# Changing a minibinder against a Ruegeria cupin protein

The target was a cupin domain-containing protein from Ruegeria.

Target sequence: MSHTTLDFLPEPSASGSENTTSAWATHRDDAPIEGGFDARYGDVMWQTLICGDCMSSTDLVLGIASIPAFGSLPLHSHDPAEFYFVVSGYAEVSIDGKITSVGPGMAIFIPGGAIHGITAGTEGIEFVYGFPENRFGDVVYNFSQQQGGEQ

Starting binder: GRVSDEARQRIFRAVYRRAEEQERRLGEVNIPDSELMRIVRADVSDPELALRMFRVAKLLSKRLRRAARYRAARRR

The two are predicted to dock like this:
């Protein structure tokens, strides 16, 4: 642990965990690509960019997700609120049964617990997502219906 | 729903392996669509499911190519 303006010595011989968070930056192309392995998440691929699971951070999870043409993220819910910001492409977003067409430059607010899903258009969609959480792993996904018979 | 998690894992692992091989050998990633479909069809026989998995595999392939291009640009 370096000195901040308050300058803590970081590595007392405690359990190996650092006690401060420093500023940092990352590039989306340095993040591992996730998704595709679990049919409950449909066709979405994502990269988690800010998350306490791997980096020293709190209060924010942020990533970038992509859905290919005609692909989907099936209906689901989770307790934390979420936002999207659309980078490119188009989709239909369902939130508690209300369907909204979305495209580049739009921000979408999803209240905590709301049932939502995405159906991508002919070009697919790429969007930033965010949660007010320390870790992405702490977001528990609840699927409103089972994926098809295979699982 | 017809594609098991194991089949999805095999497909994605094959795409990752091919991309790593290309980048190591050529410094770039560009997996042809015919090769991506062959990878998918090794584990998915249903045409509709195969097309859906192909679109996901192609998205993965494009992201891997982007990452390789980014790494190459940083080496200048």
């Amino acid at each position: 642990m370096s000195h901040t303006t308050l300058d803590f010595l970081p590595e007392p011989s405690a359990s190996g965990s650092e006690n401060t968070t420093s500023a940092w930056a990352t590039h989306r192309d340095d993040a591992p690509i996730e998704g595709g392995f679990d049919a409950r998440y449909g066709d979405v691929m994502w990269q988690t960019l800010i998350c306490g699971d791997c980096m020293s951070s709190t209060d924010l999870v942020l990533g970038i997700a992509s859905i290919p043409a005609f692909g989907s993220l099936p209906l689901h819910s989770h307790d934390p609120a979420e936002f999207y910001f659309v980078v490119s492409g188009y989709a239909e977003v369902s939130i508690d049964g209300k369907i909204t067409s979305v495209g580049p430059g739009m921000a979408i607010f999803i209240p905590g617990g709301a049932i939502h899903g995405i159906t991508a258009g002919t070009e697919g969609i790429e969007f930033v997502y965010g949660f007010p959480e320390n870790r992405f792993g702490d977001v528990v996904y609840n699927f409103s219906q089972q994926q098809g018979g295979e699982q | 729903g017809r594609v098991s998690d194991e089949a999805r894992q095999r497909i994605f692992r094959a795409v990752y392996r091919r991309a790593e091989e290309q980048e190591r050998r050529l410094g770039e990633v560009n997996i042809p669509d015919s090769e991506l479909m062959r990878i998918v069809r090794a584990d998915v026989s249903d045409p509709e499911l195969a097309l859906r998995m192909f679109r996901v595999a192609k998205l993965l392939s494009k992201r891997l190519r982007r990452a390789a291009r980014y790494r190459a640009a940083r080496r200048r």

All structures and binding outcomes described here came from a predictive model, and none was measured.

## Arg2Glu

Arg2, in the binder's opening loop, only grazed the target's Glu150. With glutamate there, the variant came out ahead in the prediction and became the parent for the next change. Glu2 merely brushed target Ala39, while the binder's distant Arg63 gained a salt bridge to target Asp29. The local contacts did not explain the gain.

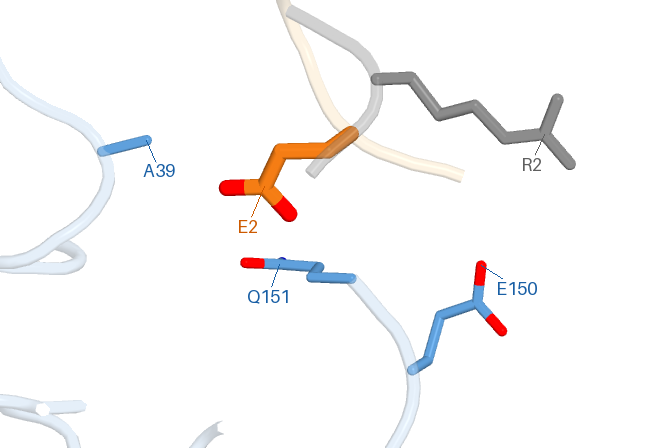
Arg2Glu near target Ala39 and Glu150, with the old side chain gray, the new one orange and target residues blue. Each close-up shows one of several predicted models, with close polar atoms joined by dashes; the discussion ignores those that don't recur across predictions.

## Asn30Asp, Val56Arg and Arg63Leu

The binder's loop residue Asn30 had no lasting target contact. On helix 3, Val56 rested against target Asp43 and Met45, while Arg63 touched target Ile33 and paired with Asp29, close to the positively charged Arg28.

Predicted binding was stronger, and all three changes were kept. Arg56 formed a salt bridge with target Asp43, Leu63 settled against target Ile33 and Met45, and binder position 30 stayed out of contact. Better charge pairing and hydrophobic packing may both have helped, but no change was tested alone.

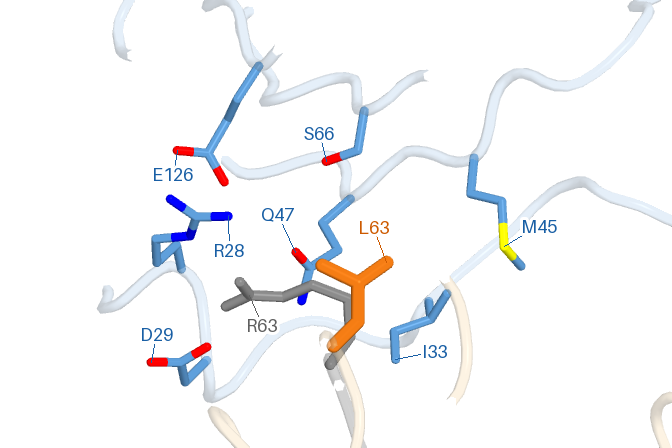
Arg63Leu among target Arg28, Asp29, Ile33 and Met45.

## Gln9Glu, Arg66Gln, Tyr70Phe and Arg71Trp

Gln9, on helix 1, lay against target Phe37. On helix 3, Arg66 paired with target Asp29, which Arg71 grazed, and Tyr70 covered target His27, Asp29 and Asp30, hydrogen bonding to the last.

This variant was predicted to bind worse and was dropped. Glu9 still touched target Phe37 and Trp71 reached target Asp30, but the salt bridge and hydrogen bond were gone. Losing those partners for the target's acidic patch was a plausible cost.

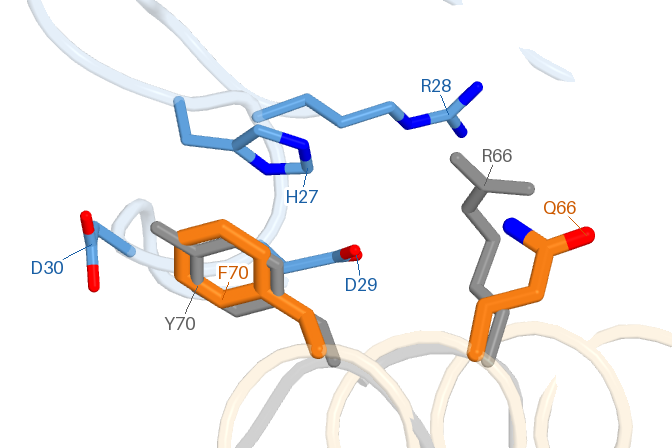
Tyr70Phe and Arg66Gln beside target His27, Arg28, Asp29 and Asp30.

## Leu63Phe

The parent's Leu63 sat against target Ile33 and Met45. Phenylalanine weakened predicted binding, so leucine stayed. The ring touched target Ile33 and Ser66 but not Met45, suggesting that a larger, flatter side chain fitted this spot less well.

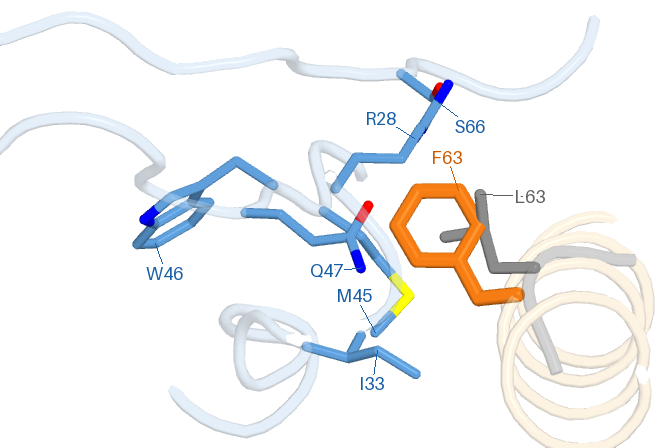
Leu63Phe with target Ile33, Met45 and Ser66.

## Arg55Ile

Arg55, on helix 3, lay against the target's Phe70. The isoleucine variant came out far behind in the prediction and was discarded. Ile55 touched target Pro68 instead. Arginine's long side chain and flat, charged tip suit aromatic rings, and a short, branched residue probably could not replace them.

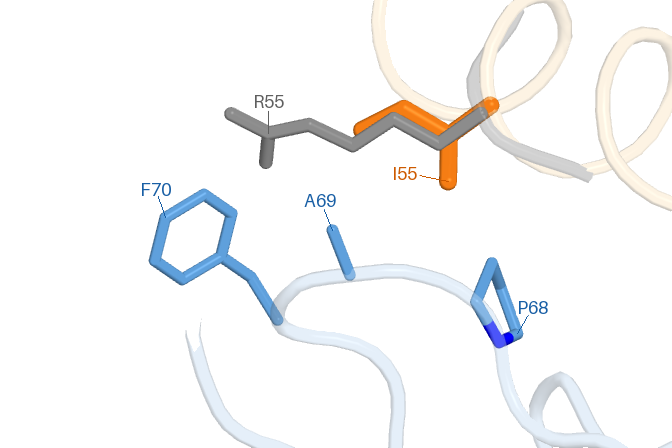
Arg55Ile beside target Pro68, Ala69 and Phe70.

## Arg8Asn, Leu63Glu and Ala67Asn

Arg8, on helix 1, hydrogen bonded to the backbone of target Gly36. Leu63 contacted target Ile33 and Met45, and Ala67 skimmed target Asp29.

Predicted binding was much weaker, and the parent stood. Asn8 lost the backbone bond, while Asn67 leaned on target Asp29. Glu63 bonded with target Arg28 and Ser66, but left Met45 and sat near the negatively charged Glu126. That repulsion and the lost contacts may have outweighed the new bonds.

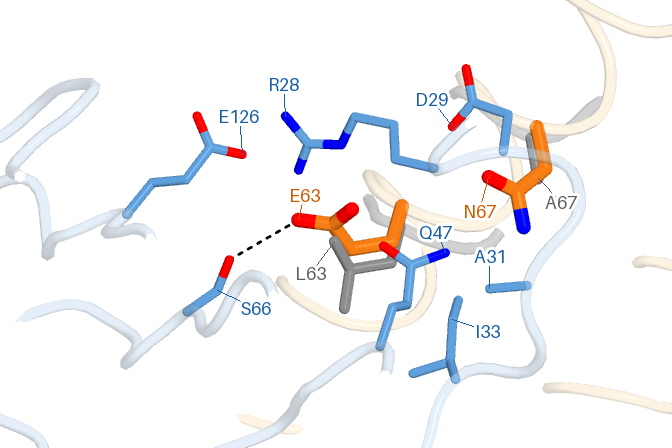
Leu63Glu and Ala67Asn among target Arg28, Asp29, Ile33, Ser66 and Glu126.

## Ala67Ile

Ala67, on helix 3, scarcely reached target Asp29. Isoleucine left predicted binding about the same and was not adopted. It made contact with target Asp29 and Ile33, so extra packing here apparently offered little by itself.

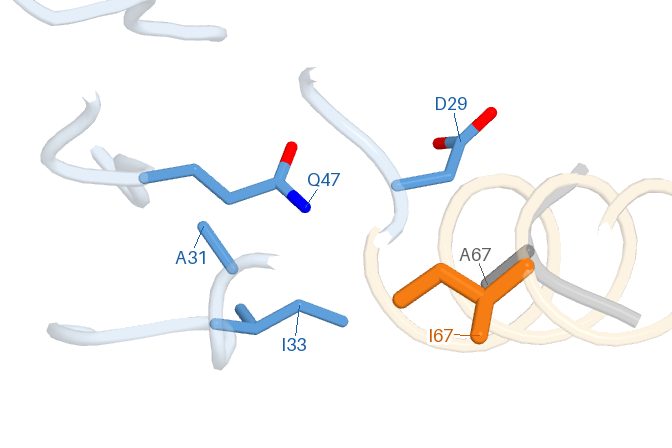
Ala67Ile near target Asp29, Ala31 and Ile33.

## Gln9Glu, Arg55Tyr, Arg56Leu and Ala73Arg

Gln9 touched target Phe37, Arg55 lay on target Phe70, and Arg56 paired with target Asp43. Ala73 had no regular partner.

The combination came out behind in the prediction and was set aside. Tyr55 met target Ala69 and Phe70, and Leu56 met target Asp43, Met45 and Pro68. Glu9 only brushed target Phe37, and Arg73 stayed free. Trading the salt bridge at position 56 for packing may have hurt, though its share could not be separated.

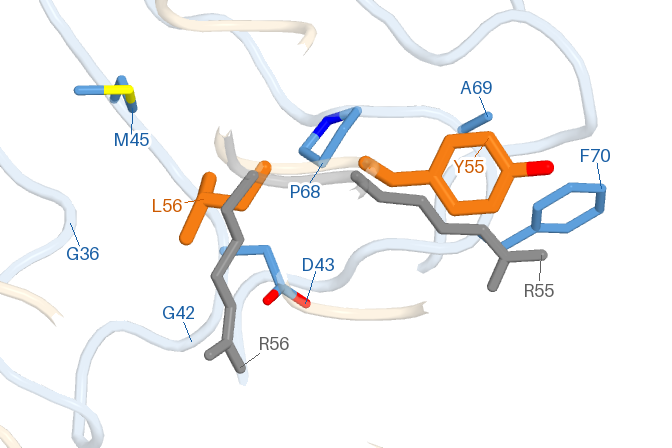
Arg56Leu and Arg55Tyr with target Asp43, Met45, Pro68, Ala69 and Phe70.

## Arg8Glu and Tyr70Phe

Both parent residues made hydrogen bonds, Arg8 to the backbone of target Gly36 and Tyr70 to target Asp30. The variant was predicted to bind worse, and neither change was kept. Both bonds disappeared, a likely cause, since neither glutamate's carboxylate nor phenylalanine's ring can donate one.

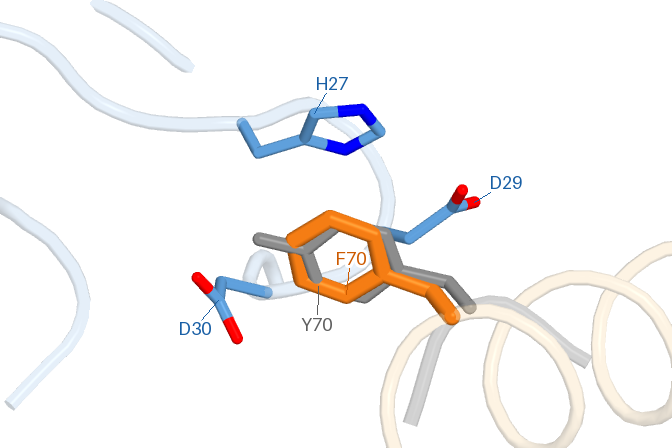
Tyr70Phe beside target His27, Asp29 and Asp30.

## Leu59Tyr, Leu63Ile and Tyr70His

Leu59, on helix 3, nestled among target Met45, Ser66, Ile67 and Pro68. Leu63 touched target Ile33 and Met45, and Tyr70 bonded to target Asp30.

The prediction put this variant far behind the parent, which remained. Tyr59 kept the same neighbors and His70 kept the hydrogen bond, but Ile63 lost target Met45. The contacts did not fully explain so large a drop, although crowding by Tyr59 was one possibility.

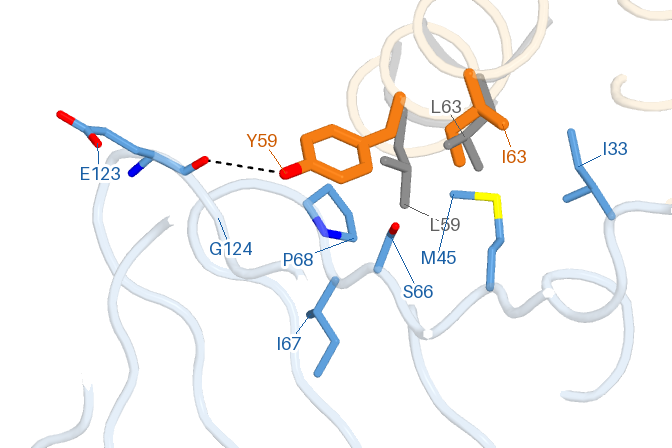
Leu59Tyr and Leu63Ile among target Ile33, Met45, Ser66, Ile67 and Pro68.

## Leu63Trp and Leu64Asp

Both leucines rested on target Ile33, with Leu63 also reaching target Met45. Replacing them made predicted binding far weaker, so both were retained. Trp63 extended to target Trp46, Gln47 and Ser66, while Asp64 hardly touched target Ile33 and Leu59 lost target Ile67. Excess bulk, a charge beside a hydrophobic surface, or both could have been responsible.

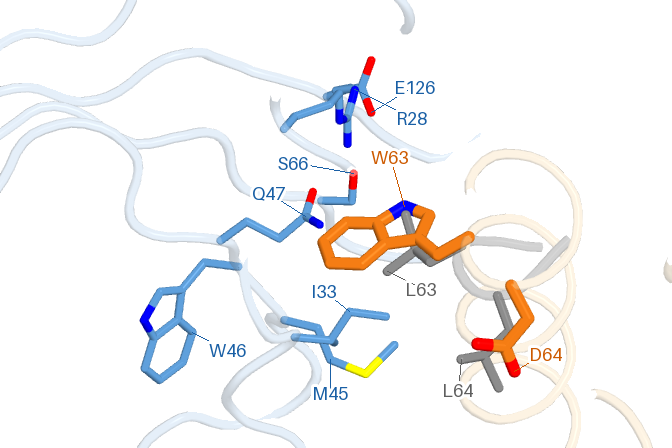
Leu63Trp and Leu64Asp with target Ile33, Met45, Trp46, Gln47 and Ser66.

## Tyr16Arg and Ala67Lys

Tyr16, on helix 1, made only glancing contact with target Ile33, as Ala67 did with target Asp29. This variant was predicted to bind better and became the parent.

Arg16 hydrogen bonded to the backbone of target Ile33. Lys67 lay along target Asp29 and Ile33 and bonded to the backbone of Asp29 and Ala31. Isoleucine at binder position 67 had packed similarly without benefit, so the backbone bonds seemed the likelier explanation, though either change could have supplied the gain.

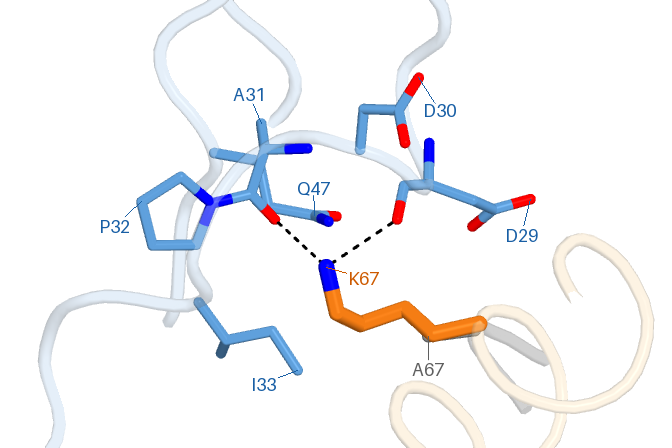
Ala67Lys beside target Asp29, Ala31 and Ile33.

## Asp5Asn, Phe12Leu, Asp43Glu and Met53Ala

On helix 1, Asp5 grazed target Phe37, and Phe12 rested on target Gly36 and Met45. The binder's own Asp43, on helix 2, and Met53, on helix 3, made no consistent target contact.

Predicted binding strengthened, and all four changes were carried forward. Asn5 touched target Asp38 and bonded to the backbone of target Ala39, while Leu12 added target Phe37. Nearby, Arg8 gained a bond to the backbone of target Gly42. Glu43 and Ala53 stayed out of contact. Helix 1 may have seated better, but no single change could be credited.

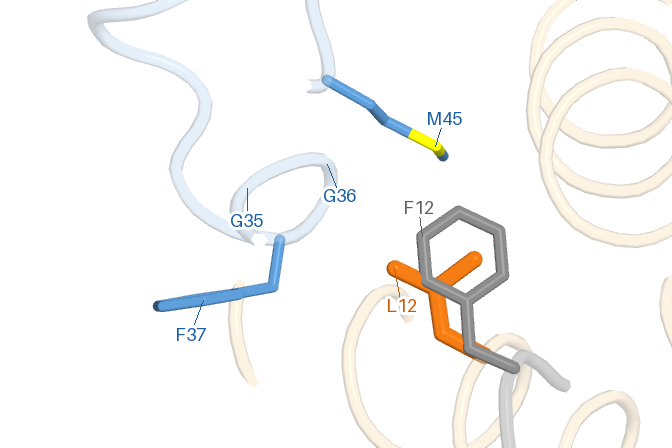
Phe12Leu among target Gly35, Gly36, Phe37 and Met45.

## Gln9Tyr

In the new parent, Gln9 only brushed target Phe37. Tyrosine came out about level in the prediction and was not kept. It lay more fully against that ring, but the added contact seemed to count for little.

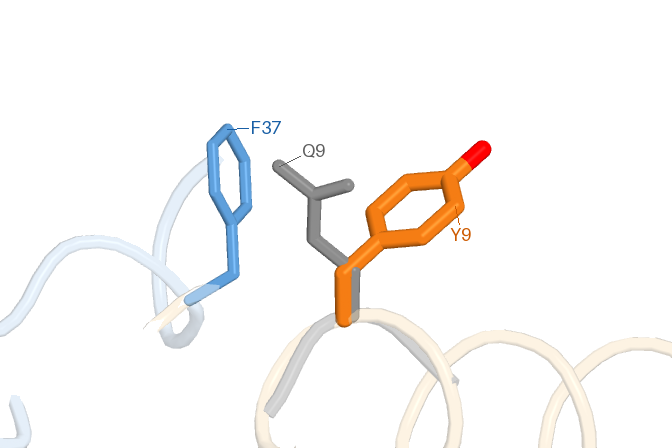
Gln9Tyr beside target Phe37.

## Asn5Ser

Asn5 touched target Asp38 and bonded to the backbone of target Ala39. With serine, predicted binding was essentially unchanged, and asparagine stayed. Ser5 bonded to the backbone of target Phe37 instead, perhaps an even exchange.

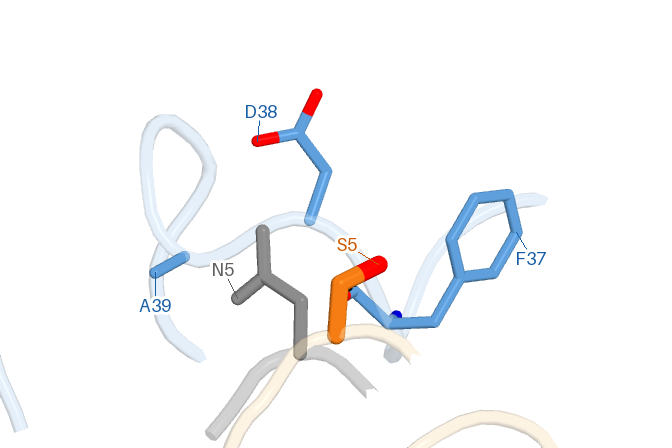
Asn5Ser near target Phe37, Asp38 and Ala39.

## Tyr70Arg

Tyr70 covered target His27, Asp29 and Asp30, with a hydrogen bond to Asp30. The arginine variant was predicted to bind about as well, leaving the parent in place. Arg70 kept those neighbors and formed a salt bridge with target Asp30, which probably stood in for tyrosine's bond.

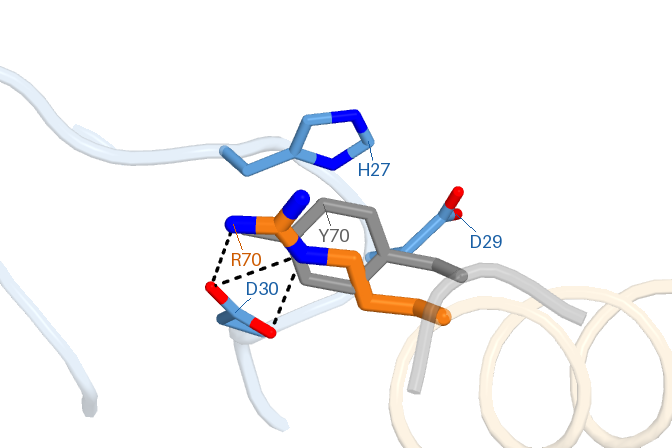
Tyr70Arg with target His27, Asp29 and Asp30.

## The final design

The best design came out far ahead of the starting binder in the prediction. It carried Arg2Glu, Asp5Asn, Phe12Leu, Tyr16Arg, Asn30Asp, Asp43Glu, Met53Ala, Val56Arg, Arg63Leu and Ala67Lys, and its interface was modelled with confidence.

Final binder: GEVSNEARQRILRAVRRRAEEQERRLGEVDIPDSELMRIVRAEVSDPELALRAFRRAKLLSKLLRRKARYRAARRR

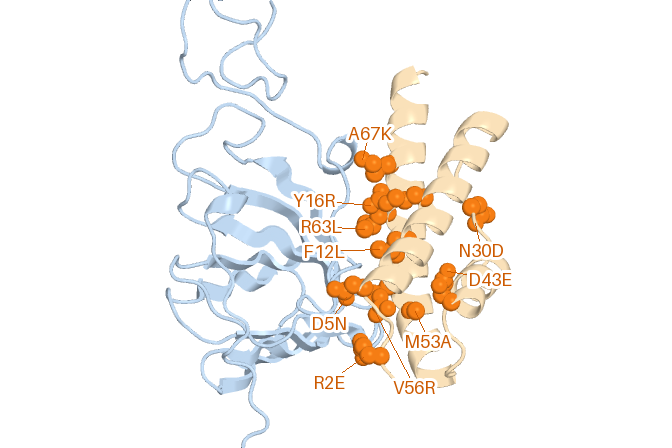
The final complex, with the target pale blue, the binder pale orange and side chains that differ from the start as orange spheres.

## What this target wants from a binder

The predictions favored a hydrophobic center of moderate bulk. Binder Leu59, Leu60, Leu63 and Leu64 covered the target surface around Ile33, Met45 and Pro68, joined by Leu12 from helix 1.

Around that center, they favored long, positively charged side chains: Arg55 against target Phe70, Arg52 and Arg56 at target Asp43, and Arg66 and Arg74 at target Asp29 and Asp30. The binder's Arg8, Arg16 and Lys67 donated hydrogen bonds to exposed target backbone. Asparagine and serine served about equally at binder position 5, as did tyrosine and arginine at 70.

The clearest changes to avoid, each predicted to weaken binding on its own, were Arg55Ile and Leu63Phe. Combined changes also argued, less directly, against extra bulk or acidic residues in the leucine cluster, and against removing the polar bonds at binder positions 8, 56, 66 and 70. Simply adding packing at binder position 9 or 67 brought no predicted gain.